Mutations in an antibody Fv directed at a bacterial acetyltransferase

A tryptophan set in a beta strand is the most distinctive residue of this site on [ribosomal protein bS18]-alanine N-acetyltransferase from Neptunicella marina. Acidic residues, a valine and a loop leucine share the same surface. All structures and outcomes here come from a predictive model, and real binding may differ.

Target sequence: MSYANFLSCLSGKYFAFVAYQNEQLVGLYLAHQVLDELTLIEVGVAPEYRGKGYGKALMQHFEQQGVKRGAQQFWLEVRESNHIAIALYQSLDFSEIEIRKNYYPSENGHENAVVMSKFTF

Starting Fv sequences: VH: QVQLVQSGAEVKKPGASVKVSCRASGYTFTEDPISWVRQAPGQGLEWMGWINPDRGKADYSQKLQGRVTMTTDTSTNTVYMELRTLQSDDTAVYYCARIIGDPYFPGRFLAMDVWGQGTTVTVSS VL: DVVMTQSPLSLPVTLGQPASISCRSSQSLLDKYGRQLLNWFQQGPGQSPRRLIYKASKRFSGVPDRFSGSGSGTDFTLKISRVEAEDVGVYYCMQSFDERFTFGGGTKVEIK

Predicted complex (target, then binder):
Amino acid sequence: MSYANFLSCLSGKYFAFVAYQNEQLVGLYLAHQVLDELTLIEVGVAPEYRGKGYGKALMQHFEQQGVKRGAQQFWLEVRESNHIAIALYQSLDFSEIEIRKNYYPSENGHENAVVMSKFTF
Amino acid sequence: QVQLVQSGAEVKKPGASVKVSCRASGYTFTEDPISWVRQAPGQGLEWMGWINPDRGKADYSQKLQGRVTMTTDTSTNTVYMELRTLQSDDTAVYYCARIIGDPYFPGRFLAMDVWGQGTTVTVSS
Amino acid sequence: DVVMTQSPLSLPVTLGQPASISCRSSQSLLDKYGRQLLNWFQQGPGQSPRRLIYKASKRFSGVPDRFSGSGSGTDFTLKISRVEAEDVGVYYCMQSFDERFTFGGGTKVEIK
Repeated sequence: MSYANFLSCLSGKYFAFVAYQNEQLVGLYLAHQVLDELTLIEVGVAPEYRGKGYGKALMQHFEQQGVKRGAQQFWLEVRESNHIAIALYQSLDFSEIEIRKNYYPSENGHENAVVMSKFTF
Repeated sequence: QVQLVQSGAEVKKPGASVKVSCRASGYTFTEDPISWVRQAPGQGLEWMGWINPDRGKADYSQKLQGRVTMTTDTSTNTVYMELRTLQSDDTAVYYCARIIGDPYFPGRFLAMDVWGQGTTVTVSS
Repeated sequence: DVVMTQSPLSLPVTLGQPASISCRSSQSLLDKYGRQLLNWFQQGPGQSPRRLIYKASKRFSGVPDRFSGSGSGTDFTLKISRVEAEDVGVYYCMQSFDERFTFGGGTKVEIK
């Protein structure tokens, strides 16, 4: 799977990669770095490629790029109801750090965020 | 390259006001707050306050509350600090500095990473 | 407000020798994520302050490795392993735990 850097319209704190398989779009991620801390802002797999391990590959590429850029700690937030993503992050040694109450707005209410973190070493 | 460029030196009389500008470049202006710090001759650093350009929220030191106002102009990427009712002990070099933090997690303020060159304000009769 | 106390006020040092600067806070600077929210700055004669250390022990990019920070909670130390002529100036600690930042009183490093 090949990765293309997508920074043309982003500030210097952000980096993004788009992943391709056989020249077809598979997924992307957006990351934000402050000092030695790296936050995964967005990660997504194209619908036709879901459930095939590409989410794990995107996360591994994100971590490799973070280490290359001097990150010592990774952060993310995920909807508490997103059990599939949480399980993926746990399988990659992310640990749940806290719950941020009512962080994600919805049409008729709010949903909690699970804050997860991992050290790069 | 991130830069903070401040307006030039000012000489003021007691009772007057001064407005110092700090123009930001090399980053997205609305992402990070700007802090103001002053230094009287031969003295240490004194924090004055900060302003977040994104929402216009500001907070000021207890000592200066009521005399200081910070504003922004997002069309010019500029922060202003106005200090009113000047007295001789307001004579100082005034610095702006970028606060860097994590907008996505608690503990938004981690460091001050870039400082302006300083603006000397002299208050004398 | 969090009170920051530095010592010594003045530190004469021989070139090539180590220097050690202490900073103490009136309350713990440890946040619930394990960060020690203490910063160090250096201000050379006639210059603006410049960044050195964040999170008590992390060097900013471009800061020489002869500078090291340590400590936790309320007690922090900045060390210069081998003082060079360019290291003269006043060193300040600052807490960023409280959004109303406070600085230490400064430590003047000079060559004797």

Numbering is sequential along each chain. At the start, heavy-chain CDR-H3 lies across target H32, V34, L35, T39 and W75, while light-chain lysines and an arginine pair with target D36, E37 and E98. Each mutant is made from and compared with the working design, the best one so far.

Mutant 1. Heavy-chain I100N with light-chain K55N is predicted to bind far worse. Before the change, heavy-chain I100 rests against target V34 and L35, and light-chain K55 forms salt bridges with target D36 and E37. The model finds no reliable placement for the mutant, so its contacts are unknown. Losing either the hydrophobic side chain or the positive charge could be responsible. Both mutations are dropped.

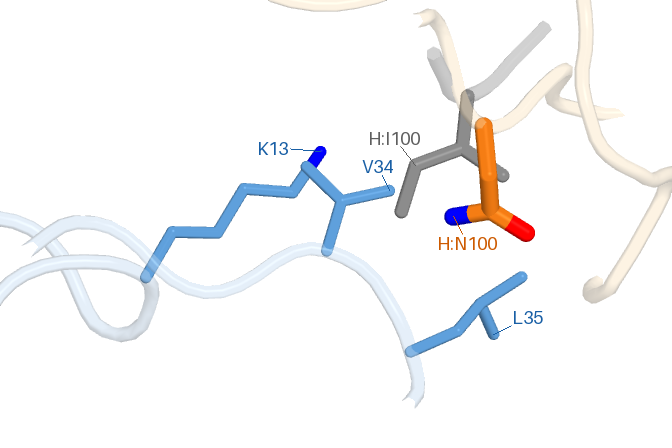
Heavy-chain I100N, with the old side chain in gray, the new one in orange, and target K13, V34 and L35 in blue. These views use one predicted model apiece and draw its polar contacts as dashes; some don't hold up in repeat predictions, and the text doesn't count them.

Mutant 2. Heavy-chain I100L is expected to enhance affinity. Isoleucine touches target V34 and L35, whereas leucine keeps only L35, and light-chain K55 loses its close packing with target E37. These contacts do not explain the gain, although leucine, which branches farther from the backbone, may sit more comfortably in the loop. This mutant becomes the working design.

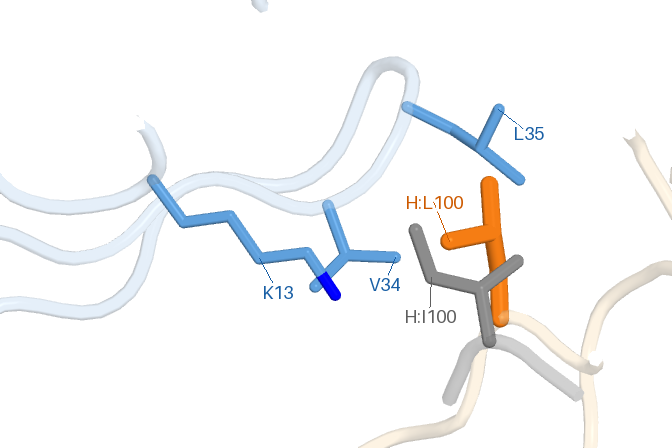
Heavy-chain I100L beside target K13, V34 and L35.

Mutant 3. Heavy-chain Y104L leaves predicted affinity about the same. The tyrosine hydrogen-bonds to target Y14 and lies against H32, T39 and I41. Leucine instead meets target T39, W75 and E77, keeping the backbone hydrogen bond to R100, while light-chain Y33 loses its packing with target E98. One set of contacts apparently substitutes for the other, and the working design is unchanged.

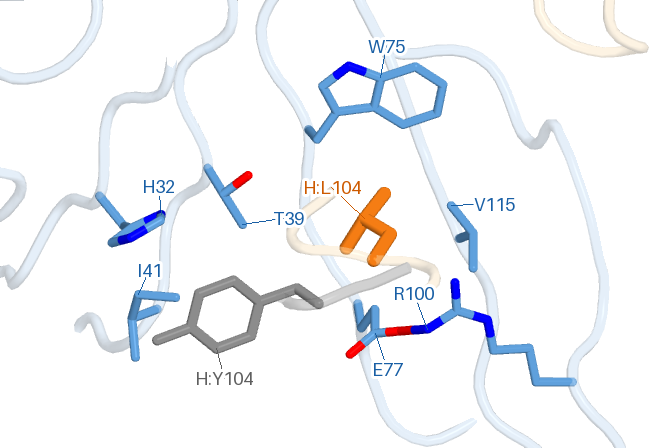
Heavy-chain Y104L among target H32, T39, I41, W75, E77, R100 and V115.

Mutant 4. With heavy-chain D102N, the Fv is more likely to bind, by the model. The aspartate sits close to target E37, placing like charges together. Asparagine is similar in size but neutral, and it hydrogen-bonds to E37 and touches target V34. Replacing repulsion with a hydrogen bond probably accounts for the gain. Nearby, heavy-chain L100 gains contact with target V34, and close packing with target E37 passes from light-chain R35 to K55. D102N is carried forward.

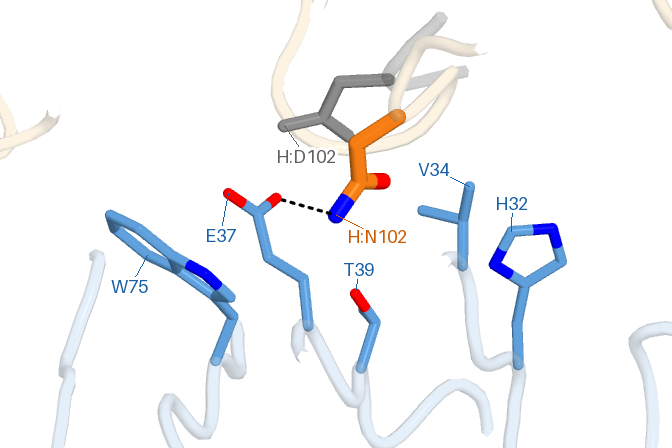
Heavy-chain D102N with target H32, V34, E37, T39 and W75.

Mutant 5. Heavy-chain F105H makes no appreciable difference to modelled binding. Phenylalanine contacts target T39, W75, R100 and V115. The smaller, more polar histidine stays against W75 and forms a hydrogen bond to R100, which may offset the lost packing. The working design keeps F105.

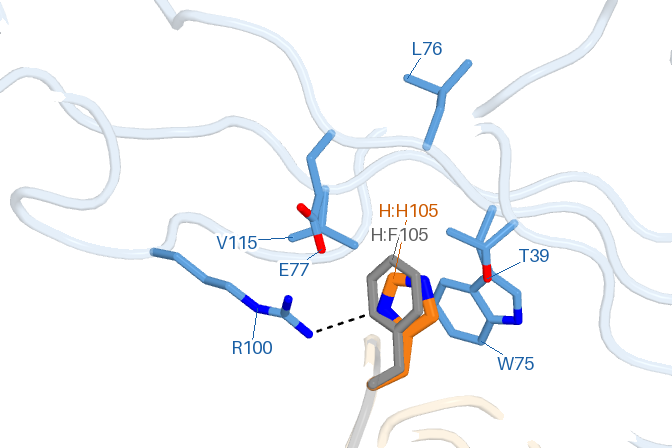
Heavy-chain F105H with target T39, W75, L76, E77, R100 and V115.

Mutant 6. Heavy-chain Y104F is predicted to bind about as well as the working design. Without the hydroxyl, the hydrogen bond and packing with target Y14 disappear. The ring remains against target H32, T39 and I41, and the backbone bonds to R100. As in mutant 3, the link to Y14 appears dispensable. The mutation is not retained.

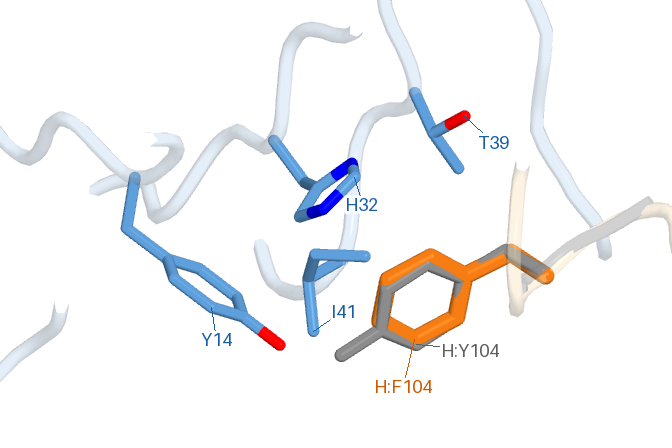
Heavy-chain Y104F near target Y14, H32, T39 and I41.

Mutant 7. Combining heavy-chain D32W with light-chain K55N is expected to reduce affinity sharply. Tryptophan leans on target K13 and V34 but cannot reproduce the aspartate's salt bridge with K13. Light-chain N55 only grazes target D36, whereas the lysine forms salt bridges with D36 and E37 and a hydrogen bond to Q73. K55N is common to this mutant and mutant 1, which suggests that the charge matters, but it is never tested alone. Neither mutation is kept.

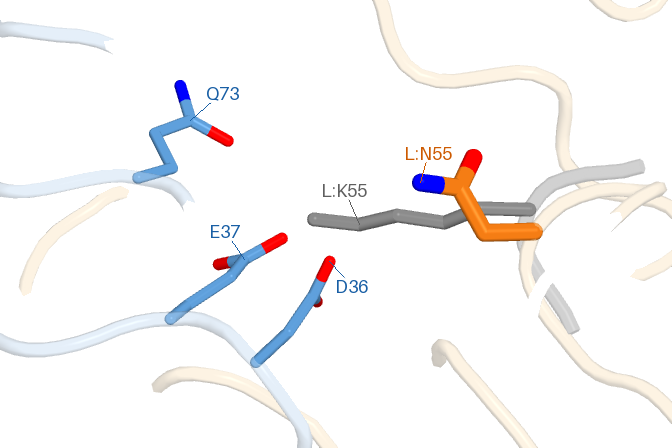
Light-chain K55N facing target D36, E37 and Q73.

Mutant 8. Heavy-chain G101Y together with Y104L is predicted to bind better. The glycine only brushes target V34, and the new tyrosine makes only marginal contact with H32 and V34. Heavy-chain L104 again trades target Y14, H32 and I41 for W75 and E77, keeping T39 and bonding to R100 through its backbone. Heavy-chain N102 gains a hydrogen bond to target T39, while heavy-chain F105 loses contact with target R100. The loop may settle more favorably, but Y104L was neutral only in an earlier background, so neither mutation can take sole credit. Both enter the working design.

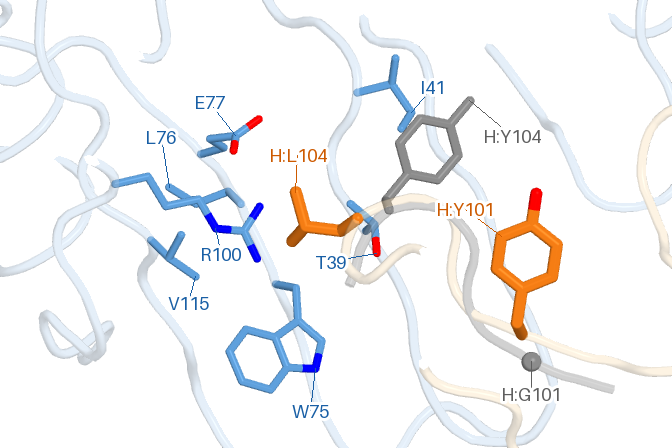
Heavy-chain Y104L and G101Y, with target T39, I41, W75, L76, E77, R100 and V115.

Mutant 9. The reversion heavy-chain L100I is less likely to bind, by the model. Both side chains reach target V34 and L35, so the contacts offer no explanation. The result agrees with mutant 2 and suggests a preference for the shape of leucine, which stays.

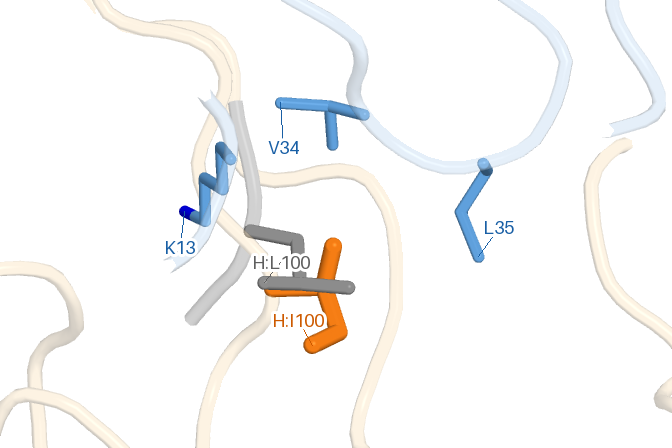
Heavy-chain L100I alongside target K13, V34 and L35.

Mutant 10. Heavy-chain N52D with P103V has little effect on expected affinity. Heavy-chain position 52 has no persistent target contact as either residue. Valine, small and nonpolar like proline, takes over the contact with target H32, while heavy-chain N102 loses its contact with target V34. The pair is set aside.

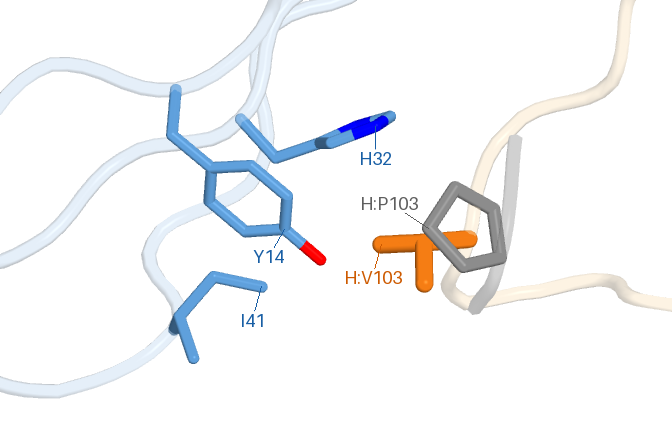
Heavy-chain P103V near target Y14, H32 and I41.

Mutant 11. Heavy-chain L100G is predicted to bind much worse. Leucine covers target V34 and L35, but glycine scarcely reaches V34. Other contacts shift as well: heavy-chain N102 loses its hydrogen bond to target T39, and heavy-chain P103 leaves target H32. New contacts, including a backbone hydrogen bond from heavy-chain Y101 to target K13, do not compensate. Lost hydrophobic burial and a more flexible loop are plausible causes. L100 is retained.

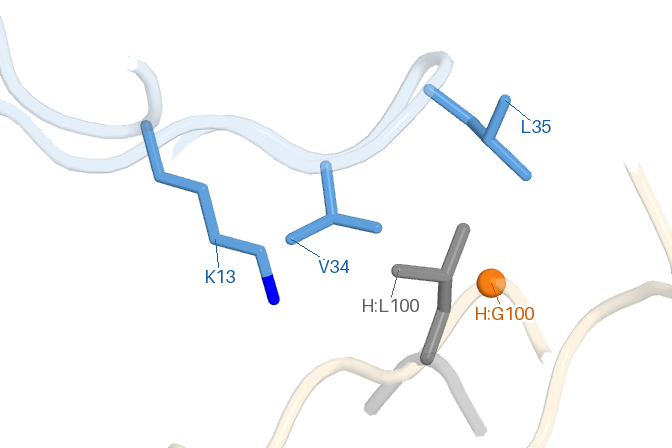
Heavy-chain L100G with target K13, V34 and L35.

Mutant 12. Predicted binding is essentially unchanged by heavy-chain T28I. Threonine lightly touches target S11, and isoleucine fits more closely against it. A small polar residue probably offers little hydrophobic surface to bury, and the mutation is not adopted.

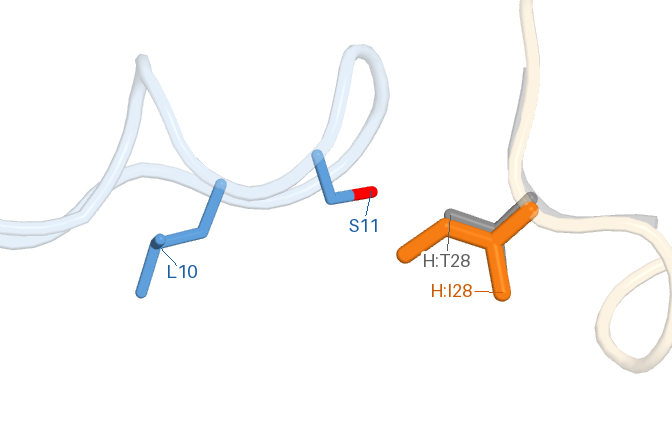
Heavy-chain T28I beside target L10 and S11.

Mutant 13. Heavy-chain P103V with light-chain L38V is about as likely to bind as the working design, by the model. Valine again replaces proline against target H32, and light-chain position 38 makes no lasting target contact before or after. Light-chain R35 gains packing with target E37, while heavy-chain N102 loses target V34. These small exchanges appear to balance, and the working design stands.

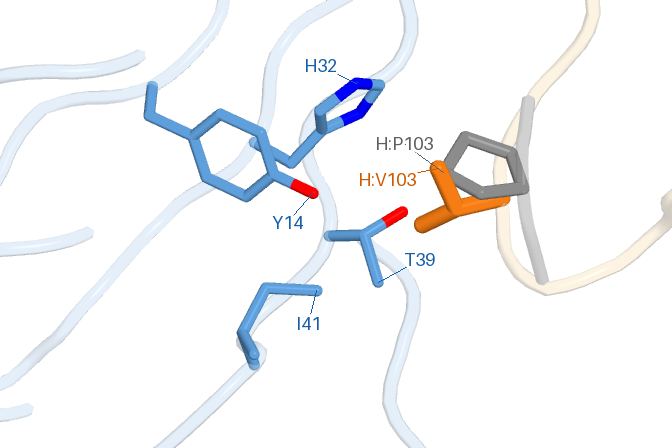
Heavy-chain P103V with target Y14, H32, T39 and I41.

Mutant 14. Light-chain Y54I is expected to reduce affinity greatly. This framework tyrosine lies against target L35 and D36 and hydrogen-bonds to the D36 backbone. Isoleucine keeps only L35. Light-chain K58 also loses its salt bridge with target D36, and light-chain K55 its packing with target E37, although heavy-chain L110 gains contact with E37. The tyrosine may hold this target loop in position for the neighboring lysines, and it is kept.

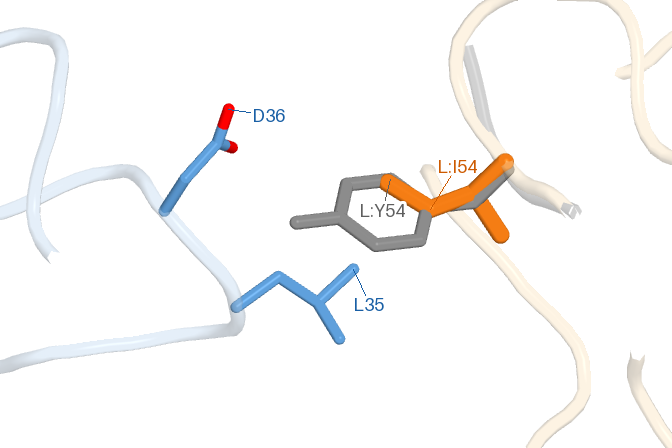
Light-chain Y54I against target L35 and D36.

The best design overall is mutant 8, carrying heavy-chain I100L, G101Y, D102N and Y104L. It is predicted to bind far better than the starting Fv, and its interface is modelled with confidence.

Final Fv sequences: VH: QVQLVQSGAEVKKPGASVKVSCRASGYTFTEDPISWVRQAPGQGLEWMGWINPDRGKADYSQKLQGRVTMTTDTSTNTVYMELRTLQSDDTAVYYCARILYNPLFPGRFLAMDVWGQGTTVTVSS VL: DVVMTQSPLSLPVTLGQPASISCRSSQSLLDKYGRQLLNWFQQGPGQSPRRLIYKASKRFSGVPDRFSGSGSGTDFTLKISRVEAEDVGVYYCMQSFDERFTFGGGTKVEIK

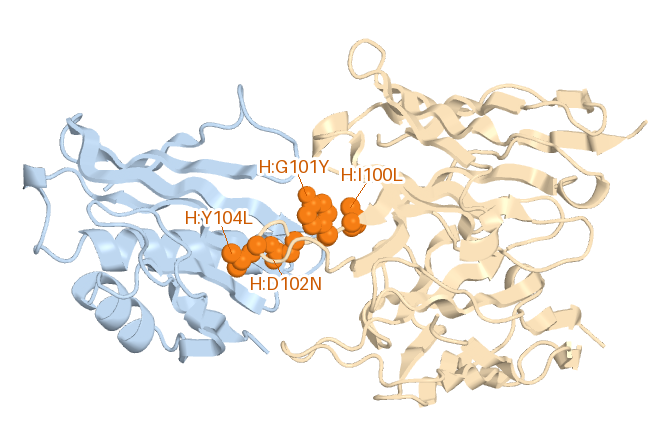
The final complex, with the target in pale blue, the binder in pale orange, and side chains that differ from the start as orange spheres.

The predictions favor a binder that grips the target stretch from V34 to E37. Target V34 and L35 call for a hydrophobic side chain at heavy-chain 100, with leucine ahead of isoleucine and far ahead of glycine. Target D36 is served by the ring and hydroxyl of light-chain Y54, and target E37 by a neutral hydrogen-bond donor at heavy-chain 102. Light-chain K55 and heavy-chain D32 supply complementary charges that appear worth preserving, although the evidence comes from paired mutations.

Toward target H32 and W75 the model is more tolerant, accepting proline or valine at heavy-chain 103, tyrosine, phenylalanine or leucine at 104, and phenylalanine or histidine at 105. Heavy-chain Y101 is favored in combination with L104. The changes to avoid are an acid beside target E37, an empty space over target V34 and L35, and loss of the tyrosine that reaches the target D36 backbone.